The target was a MoaD/ThiS family protein from Bacteroidota.

Target sequence: MGRANVIINFVKINHKAQMKINLTFFGKFRSLAENKTIEIQDETSLQSLINELKTIYPEIKNEDFLMMVNETFQNPKTVLNDGDKVSVISVVDGG

Starting minibinder: SEEEEEARATFRKTADELLKELGGDEEANELIEEVEDLLEGKDKKLSPREVERRAVRKLARFAQKVKSPKAQRLFVRLFRLIGKILR

In silico complex, binder last:
Amino acid sequence: MGRANVIINFVKINHKAQMKINLTFFGKFRSLAENKTIEIQDETSLQSLINELKTIYPEIKNEDFLMMVNETFQNPKTVLNDGDKVSVISVVDGG
Amino acid sequence: SEEEEEARATFRKTADELLKELGGDEEANELIEEVEDLLEGKDKKLSPREVERRAVRKLARFAQKVKSPKAQRLFVRLFRLIGKILR
């Protein structure tokens, strides 16, 4: 005599704490990253990424540079998506 | 090298596309000429790294005021090509 087991399918929502960003520097700091994948926290804004990059790459901490997401300029408040291509363009002031 | 020559040819083609997208902007025309002069090594005092820095800086400063997404993508292609030319 078999008993039917009630199987409660508990869908575990995997917490995704990280996303992958493809990073490239152009100009003065090109060698730091050229088509390099980095992992950052999910739902990170472009501005937050800029701040984190200055921690990861101390060489750029006091430098002027521009950021492009997927080859266009974006609002600093733009939230990044997994797989986004981020370009960091050096505009080092000669002075 | 063969890769450098291909990169230079692609740079000219991409720059021509950019200039068309910008409607023949005179500042952009002069900028491209200046960048090409740098990339051709006409200032022999500059190292390849200094040439790259200046070329990218010139293009990037102009690109900041460009609103066309197509033109913006063309600038990224030029940045990439500059690196290839000067490897």
């Amino acid at each position: 005599m078999g008993r039917a087991n009630v199987i409660i399918n508990f869908v575990k929502i995997n917490h995704k704490a990280q996303m992958k960003i493809n990073l490239t520097f152009f100009g003065k700091f090109r060698s730091l990253a050229e088509n390099k994948t980095i992992e950052i926290q999910d739902e990170t804004s472009l501005q937050s990424l800029i701040n984190e990059l200055k921690t990861i790459y101390p060489e750029i901490k006091n430098e002027d540079f521009l950021m492009m997401v997927n080859e266009t300029f974006q609002n600093p408040k733009t939230v990044l998506n997994d797989g986004d291509k981020v370009s960091v363009i050096s505009v080092v002031d000669g002075g | 090298s063969e890769e450098e020559e291909e990169a230079r040819a692609t740079f000219r083609k991409t720059a021509d596309e950019l200039l068309k997208e910008l409607g023949g902007d005179e500042e952009a025309n002069e900028l491209i000429e200046e960048v090409e002069d740098l990339l051709e090594g006409k200032d022999k005092k500059l190292s390849p790294r200094e040439v790259e820095r200046r070329a990218v800086r010139k293009l990037a400063r102009f690109a900041q005021k460009v609103k066309s997404p197509k033109a913006q993508r063309l600038f990224v292609r030029l940045f990439r090509l500059i690196g290839k030319i000067l490897r």

Every structure and change in binding described here came from a computer's prediction, not from an experiment.

The first step mutated the binder from R to P at position 80, and was expected to hurt badly. The arginine, in helix 4, had rested against the target's F26, close to the like charge of K85. Proline removed that repulsion, but probably disrupted the helix, and no reliable binding arrangement emerged. The starting design remained the baseline.

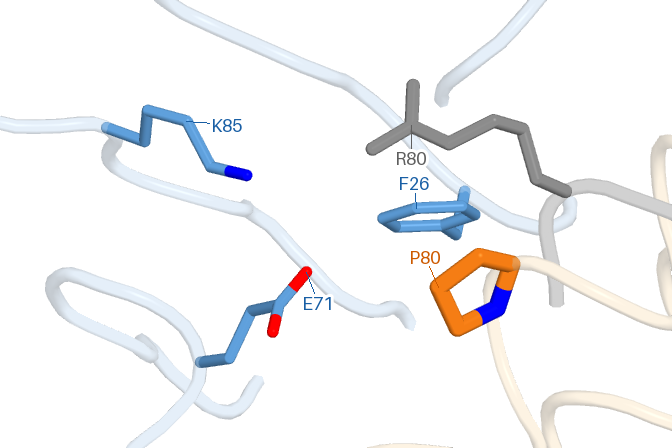
R to P at position 80 near target F26, E71 and K85, with the old side chain gray, the new one orange and target residues blue. Dashes in these pictures mark polar contacts in a single prediction; only those that persist from model to model count as bonds in the text.

Next came A to T at position 63, P to A at position 69 and G to F at position 83. Together they were expected to hurt severely. A63, in helix 3, had lain against target F73, while P69 and G83, in helix 4, only grazed target T72 and R30, respectively. The variant could not be placed with confidence, and no single mutation could be blamed.

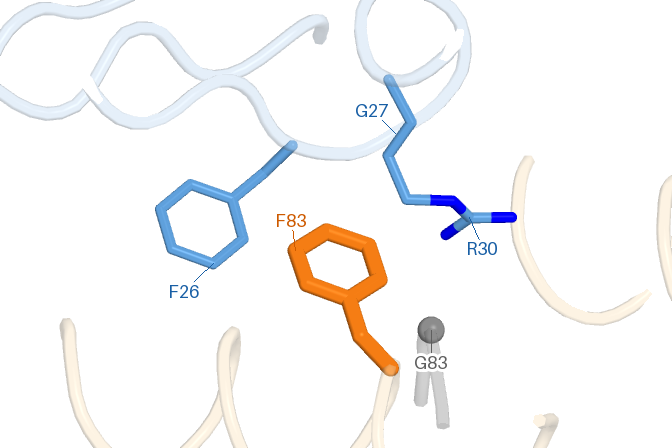
G to F at position 83, with target F26, G27 and R30.

Q to V at position 72 was also expected to do considerable harm. This helix 4 glutamine had leaned on target T72 and F73 and hydrogen-bonded to the F73 backbone. Valine's side chain cannot make that bond, which may explain why the binder's placement became uncertain.

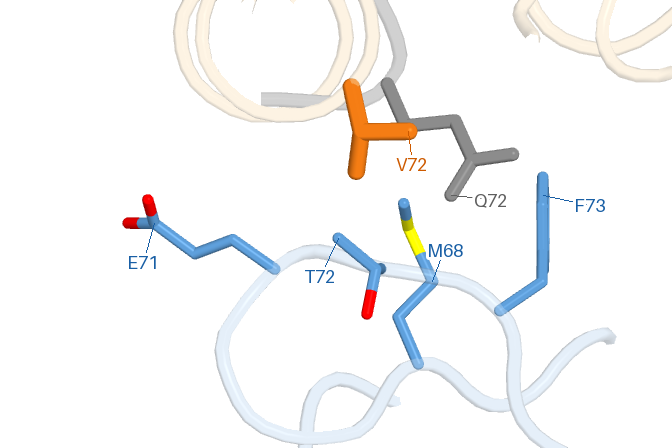
Q to V at position 72, overlaid on the earlier pose, with target M68, E71, T72 and F73.

P to K at position 69 was expected to help. Where proline had just brushed target T72, the longer lysine settled against it. Elsewhere, binder R57 gained contact and a salt bridge with target D93, and binder R61 hydrogen-bonded to the target's V91 backbone, so the benefit may have extended beyond the mutated site. This became the baseline.

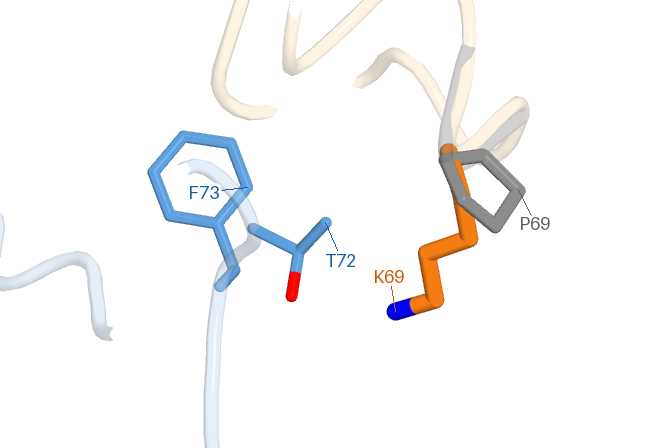
P to K at position 69, with target T72 and F73.

With A to R at position 63, the expectation was that binding would be hurt substantially. The arginine met target L66 instead of F73. Binder R53, A60 and F75 picked up contacts with target G27, V91 and M68, respectively, but R61 lost its backbone bond, Q64 left target L66, and K69 left target T72. The long, charged side chain seemed to unsettle its neighbors, and it was not kept.

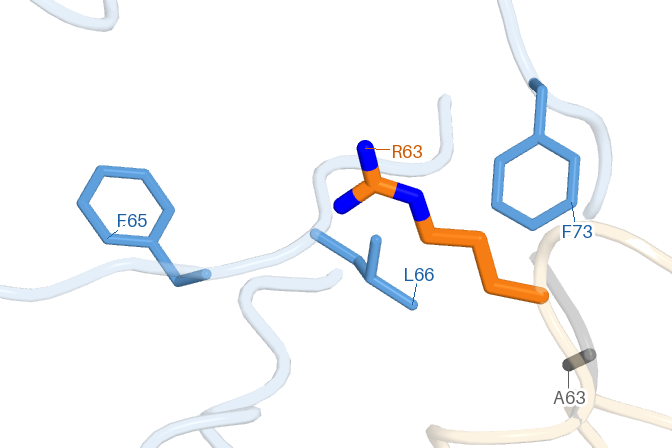
A to R at position 63, with target F65, L66 and F73.

A to K at position 60 was likewise expected to hurt a great deal. This helix 3 alanine had lightly touched target L66, I89, S90 and V91. Lysine gave no dependable pose, perhaps because that mostly nonpolar patch offered little room for bulk or charge.

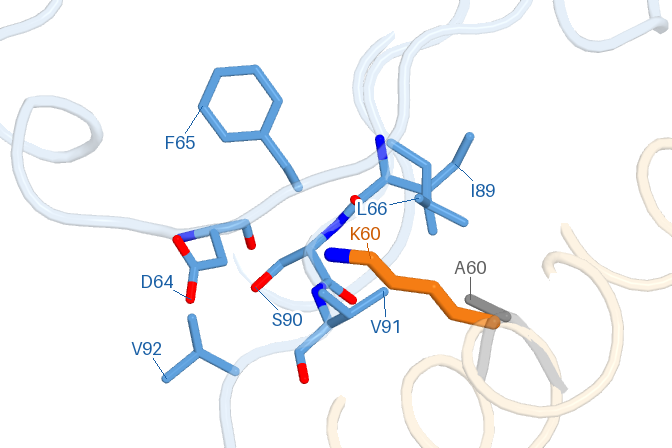
A to K at position 60, overlaid on the earlier pose, with target D64, F65, L66, I89, S90, V91 and V92.

The next step, F to Y at position 79, was expected to hurt sharply. The phenylalanine, in helix 4, had nestled against target F26 and I89. Tyrosine added only a hydroxyl, yet the complex became uncertain, suggesting that this hydrophobic spot tolerated a polar group poorly.

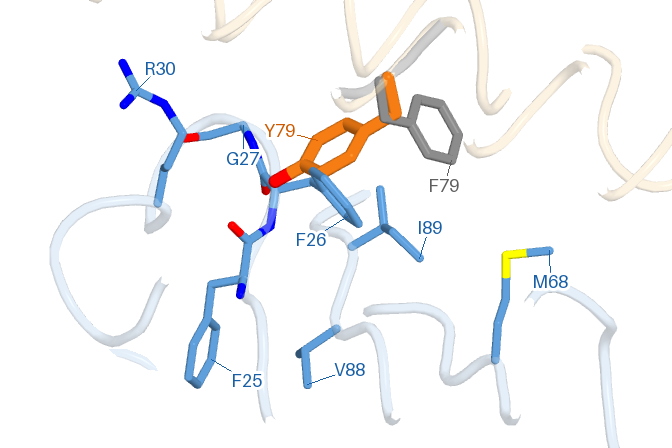
F to Y at position 79, overlaid on the earlier pose, with target F25, F26, G27, R30, M68, V88 and I89.

Combining A to F at position 63, K to Y at position 69 and F to Y at position 79 was expected to hurt heavily. The original residues had contacted target F73, T72 and the F26–I89 pair, respectively, and the variant had no convincing placement. Y79 had already fared poorly alone, so little could be learned about the other two mutations.

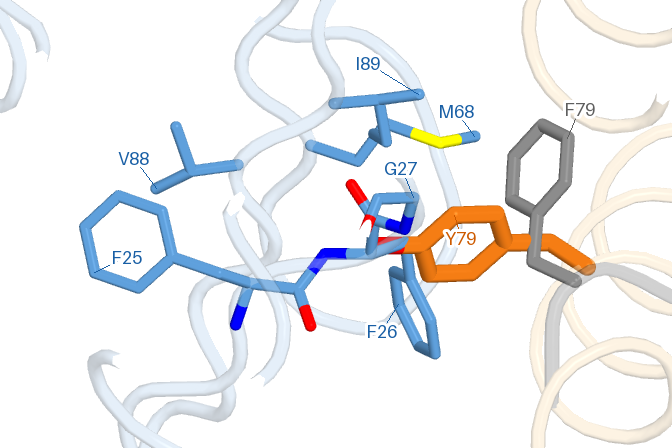
F to Y at position 79, overlaid on the earlier pose, with target F25, F26, G27, M68, V88 and I89.

E to S at position 52 was expected to hurt markedly. The glutamate, in helix 3, had lain along target R30 and formed a salt bridge with it. Short, neutral serine could not supply that pairing, a plausible reason why no firm pose was found.

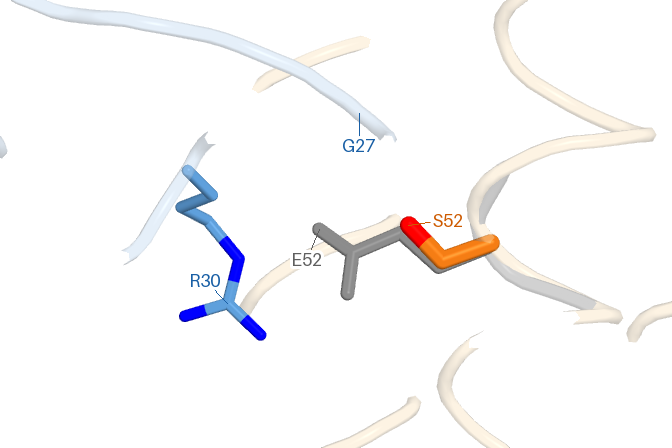
E to S at position 52, overlaid on the earlier pose, with target G27 and R30.

For F to V at position 79, the prediction was again that it would hurt greatly. Valine stayed hydrophobic but was probably too short to cover target F26 and I89, and the docking was unreliable. Taken with tyrosine, this suggested that the site needed both size and a nonpolar surface.

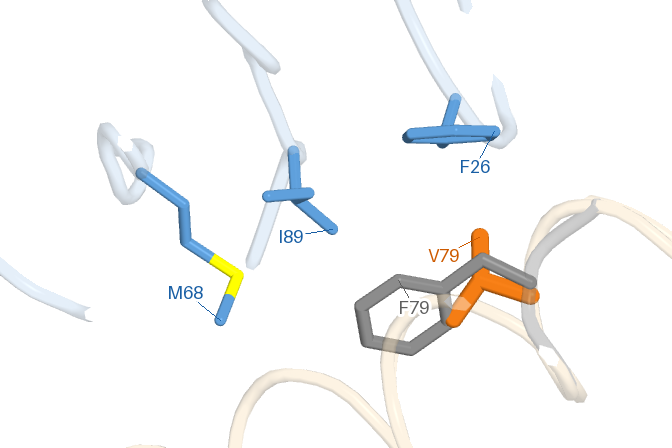
F to V at position 79, overlaid on the earlier pose, with target F26, M68 and I89.

R to Y at position 73 was expected to hurt considerably. The helix 4 arginine had rested on target E71, and tyrosine left the binding geometry unresolved. Although no salt bridge had been present, a flexible, positive side chain may have suited that acidic neighbor better.

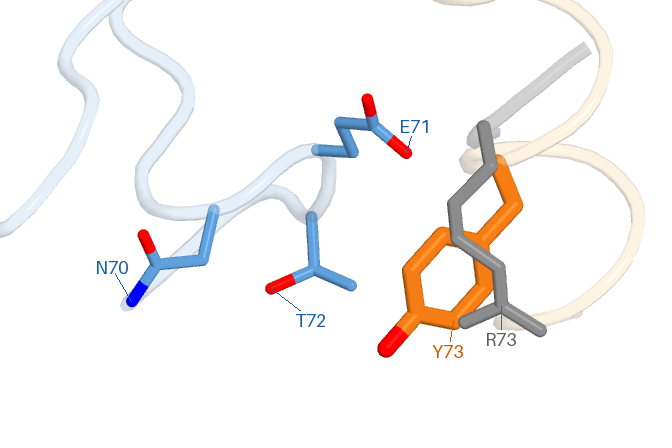
R to Y at position 73, with target N70, E71 and T72.

A to N at position 63 was expected to hurt by a wide margin. The binder adopted a different pose, with asparagine against target F26 rather than F73. As with arginine, a larger, polar residue appeared ill suited to the original site.

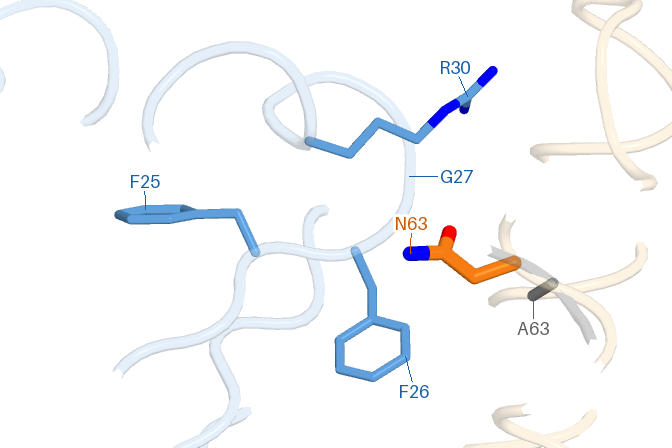
A to N at position 63, with the old binder overlaid on the new pose beside target F25, F26, G27 and R30.

Q to A at position 72 was expected to hurt seriously as well. Alanine gave no trustworthy pose and, like valine, had no side-chain group to bond with the target's F73 backbone. Since alanine favors helices, the two results pointed toward glutamine's reach and polar tip.

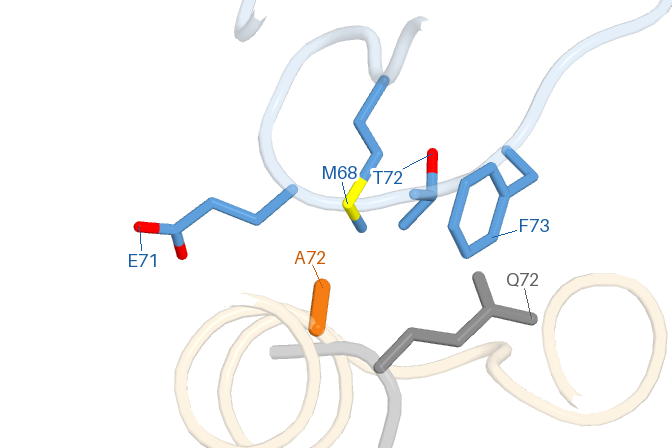
Q to A at position 72, with target M68, E71, T72 and F73.

R to Q at position 53 was expected to help. Both residues sat against target K28 from helix 3, so the contacts alone did not explain the gain. Removing a positive charge beside a lysine may have eased repulsion. The mutation joined K69 in the baseline.

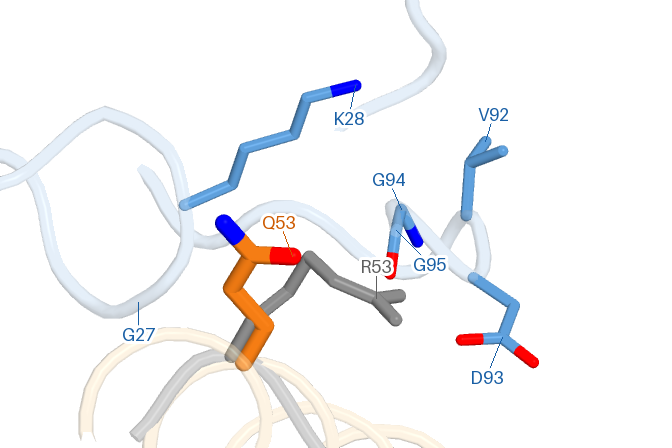
R to Q at position 53, with target G27, K28, V92, D93, G94 and G95.

V to P at position 56, R to M at position 73 and R to F at position 80 were together expected to hurt profoundly. V56 had contacted target F26 and G27, R73 had touched target E71, and R80 by now formed a salt bridge with E71. No credible pose remained. A proline within helix 3 and the loss of two positive charges were both possible causes, and the baseline stood.

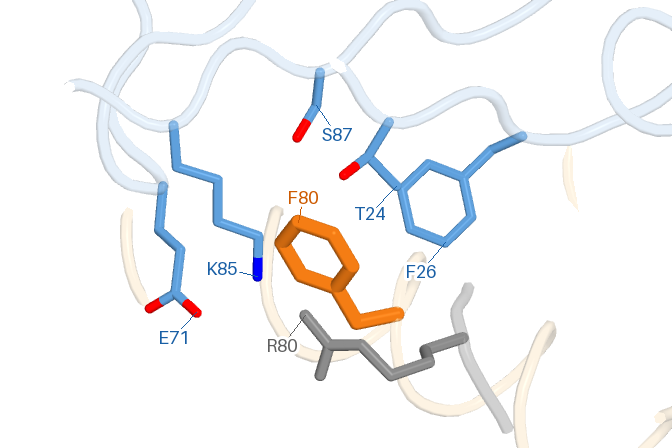
R to F at position 80, with target T24, F26, E71, K85 and S87.

Then came R to A at position 57, A to V at position 63 and V to F at position 76, a combination expected to help. A57 still lay against target V91, V92 and D93, giving up a salt bridge to D93 as binder R61 gained one. V63 kept the contact with target F73. F76, in helix 4, brought a larger hydrophobic surface to the same target residues, F26, M68 and E71. Binder R49 also gained a hydrogen bond to the target's G27 backbone, though it approached the like charge of R30. Fuller nonpolar packing might explain the gain, but no mutation was tested alone. All three were kept.

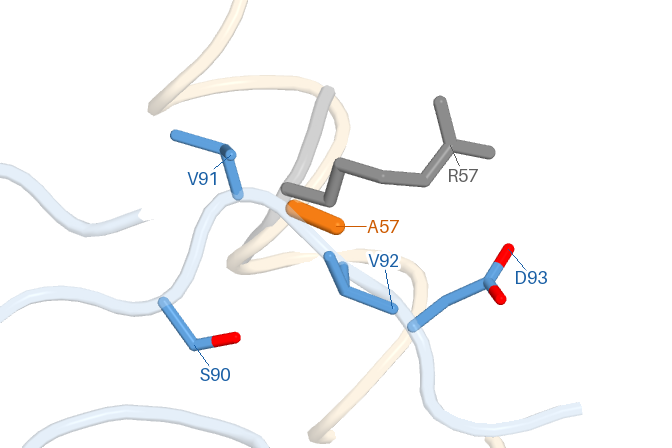
R to A at position 57, with target S90, V91, V92 and D93.

That design was the best overall, carrying Q53, A57, V63, K69 and F76. Its interface was modelled with confidence, and it was predicted to bind far better than the start.

Final minibinder: SEEEEEARATFRKTADELLKELGGDEEANELIEEVEDLLEGKDKKLSPREVEQRAVAKLARFVQKVKSKKAQRLFFRLFRLIGKILR

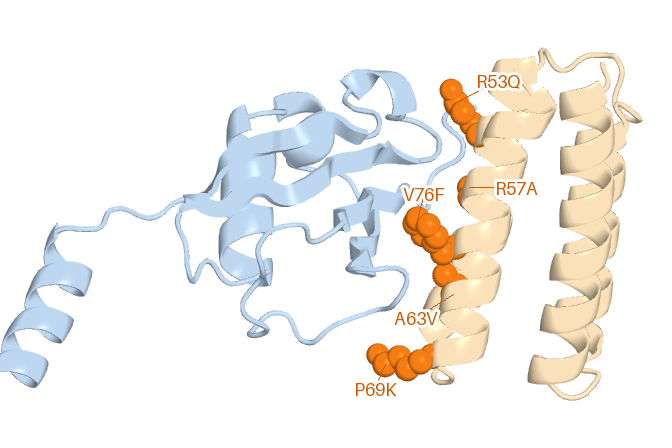
The final complex, with the target pale blue, the binder pale orange and side chains that differ from the start as orange spheres.

For this target, the predictions favored a hydrophobic center on binder helices 3 and 4, with V56, F76 and especially F79 covering the surface around target F26, M68 and I89. They favored compact, nonpolar residues at binder position 60, by target V91, and position 63, by target F73.

Around that center, they favored an acid at binder position 52 for target R30, neutral glutamine at 53 beside target K28, and lysine at 69 and glutamine at 72 to reach target T72 and the F73 backbone. Arginine was preferred at binder position 73, by target E71, and the best design also used R61 to engage the target's V91 backbone and D93.

The changes to avoid, by these predictions, were proline inside the interface helices, larger polar or charged residues at binder positions 60 and 63, a hydroxyl or a smaller side chain at 79, and loss of the polar anchors at 52 and 72.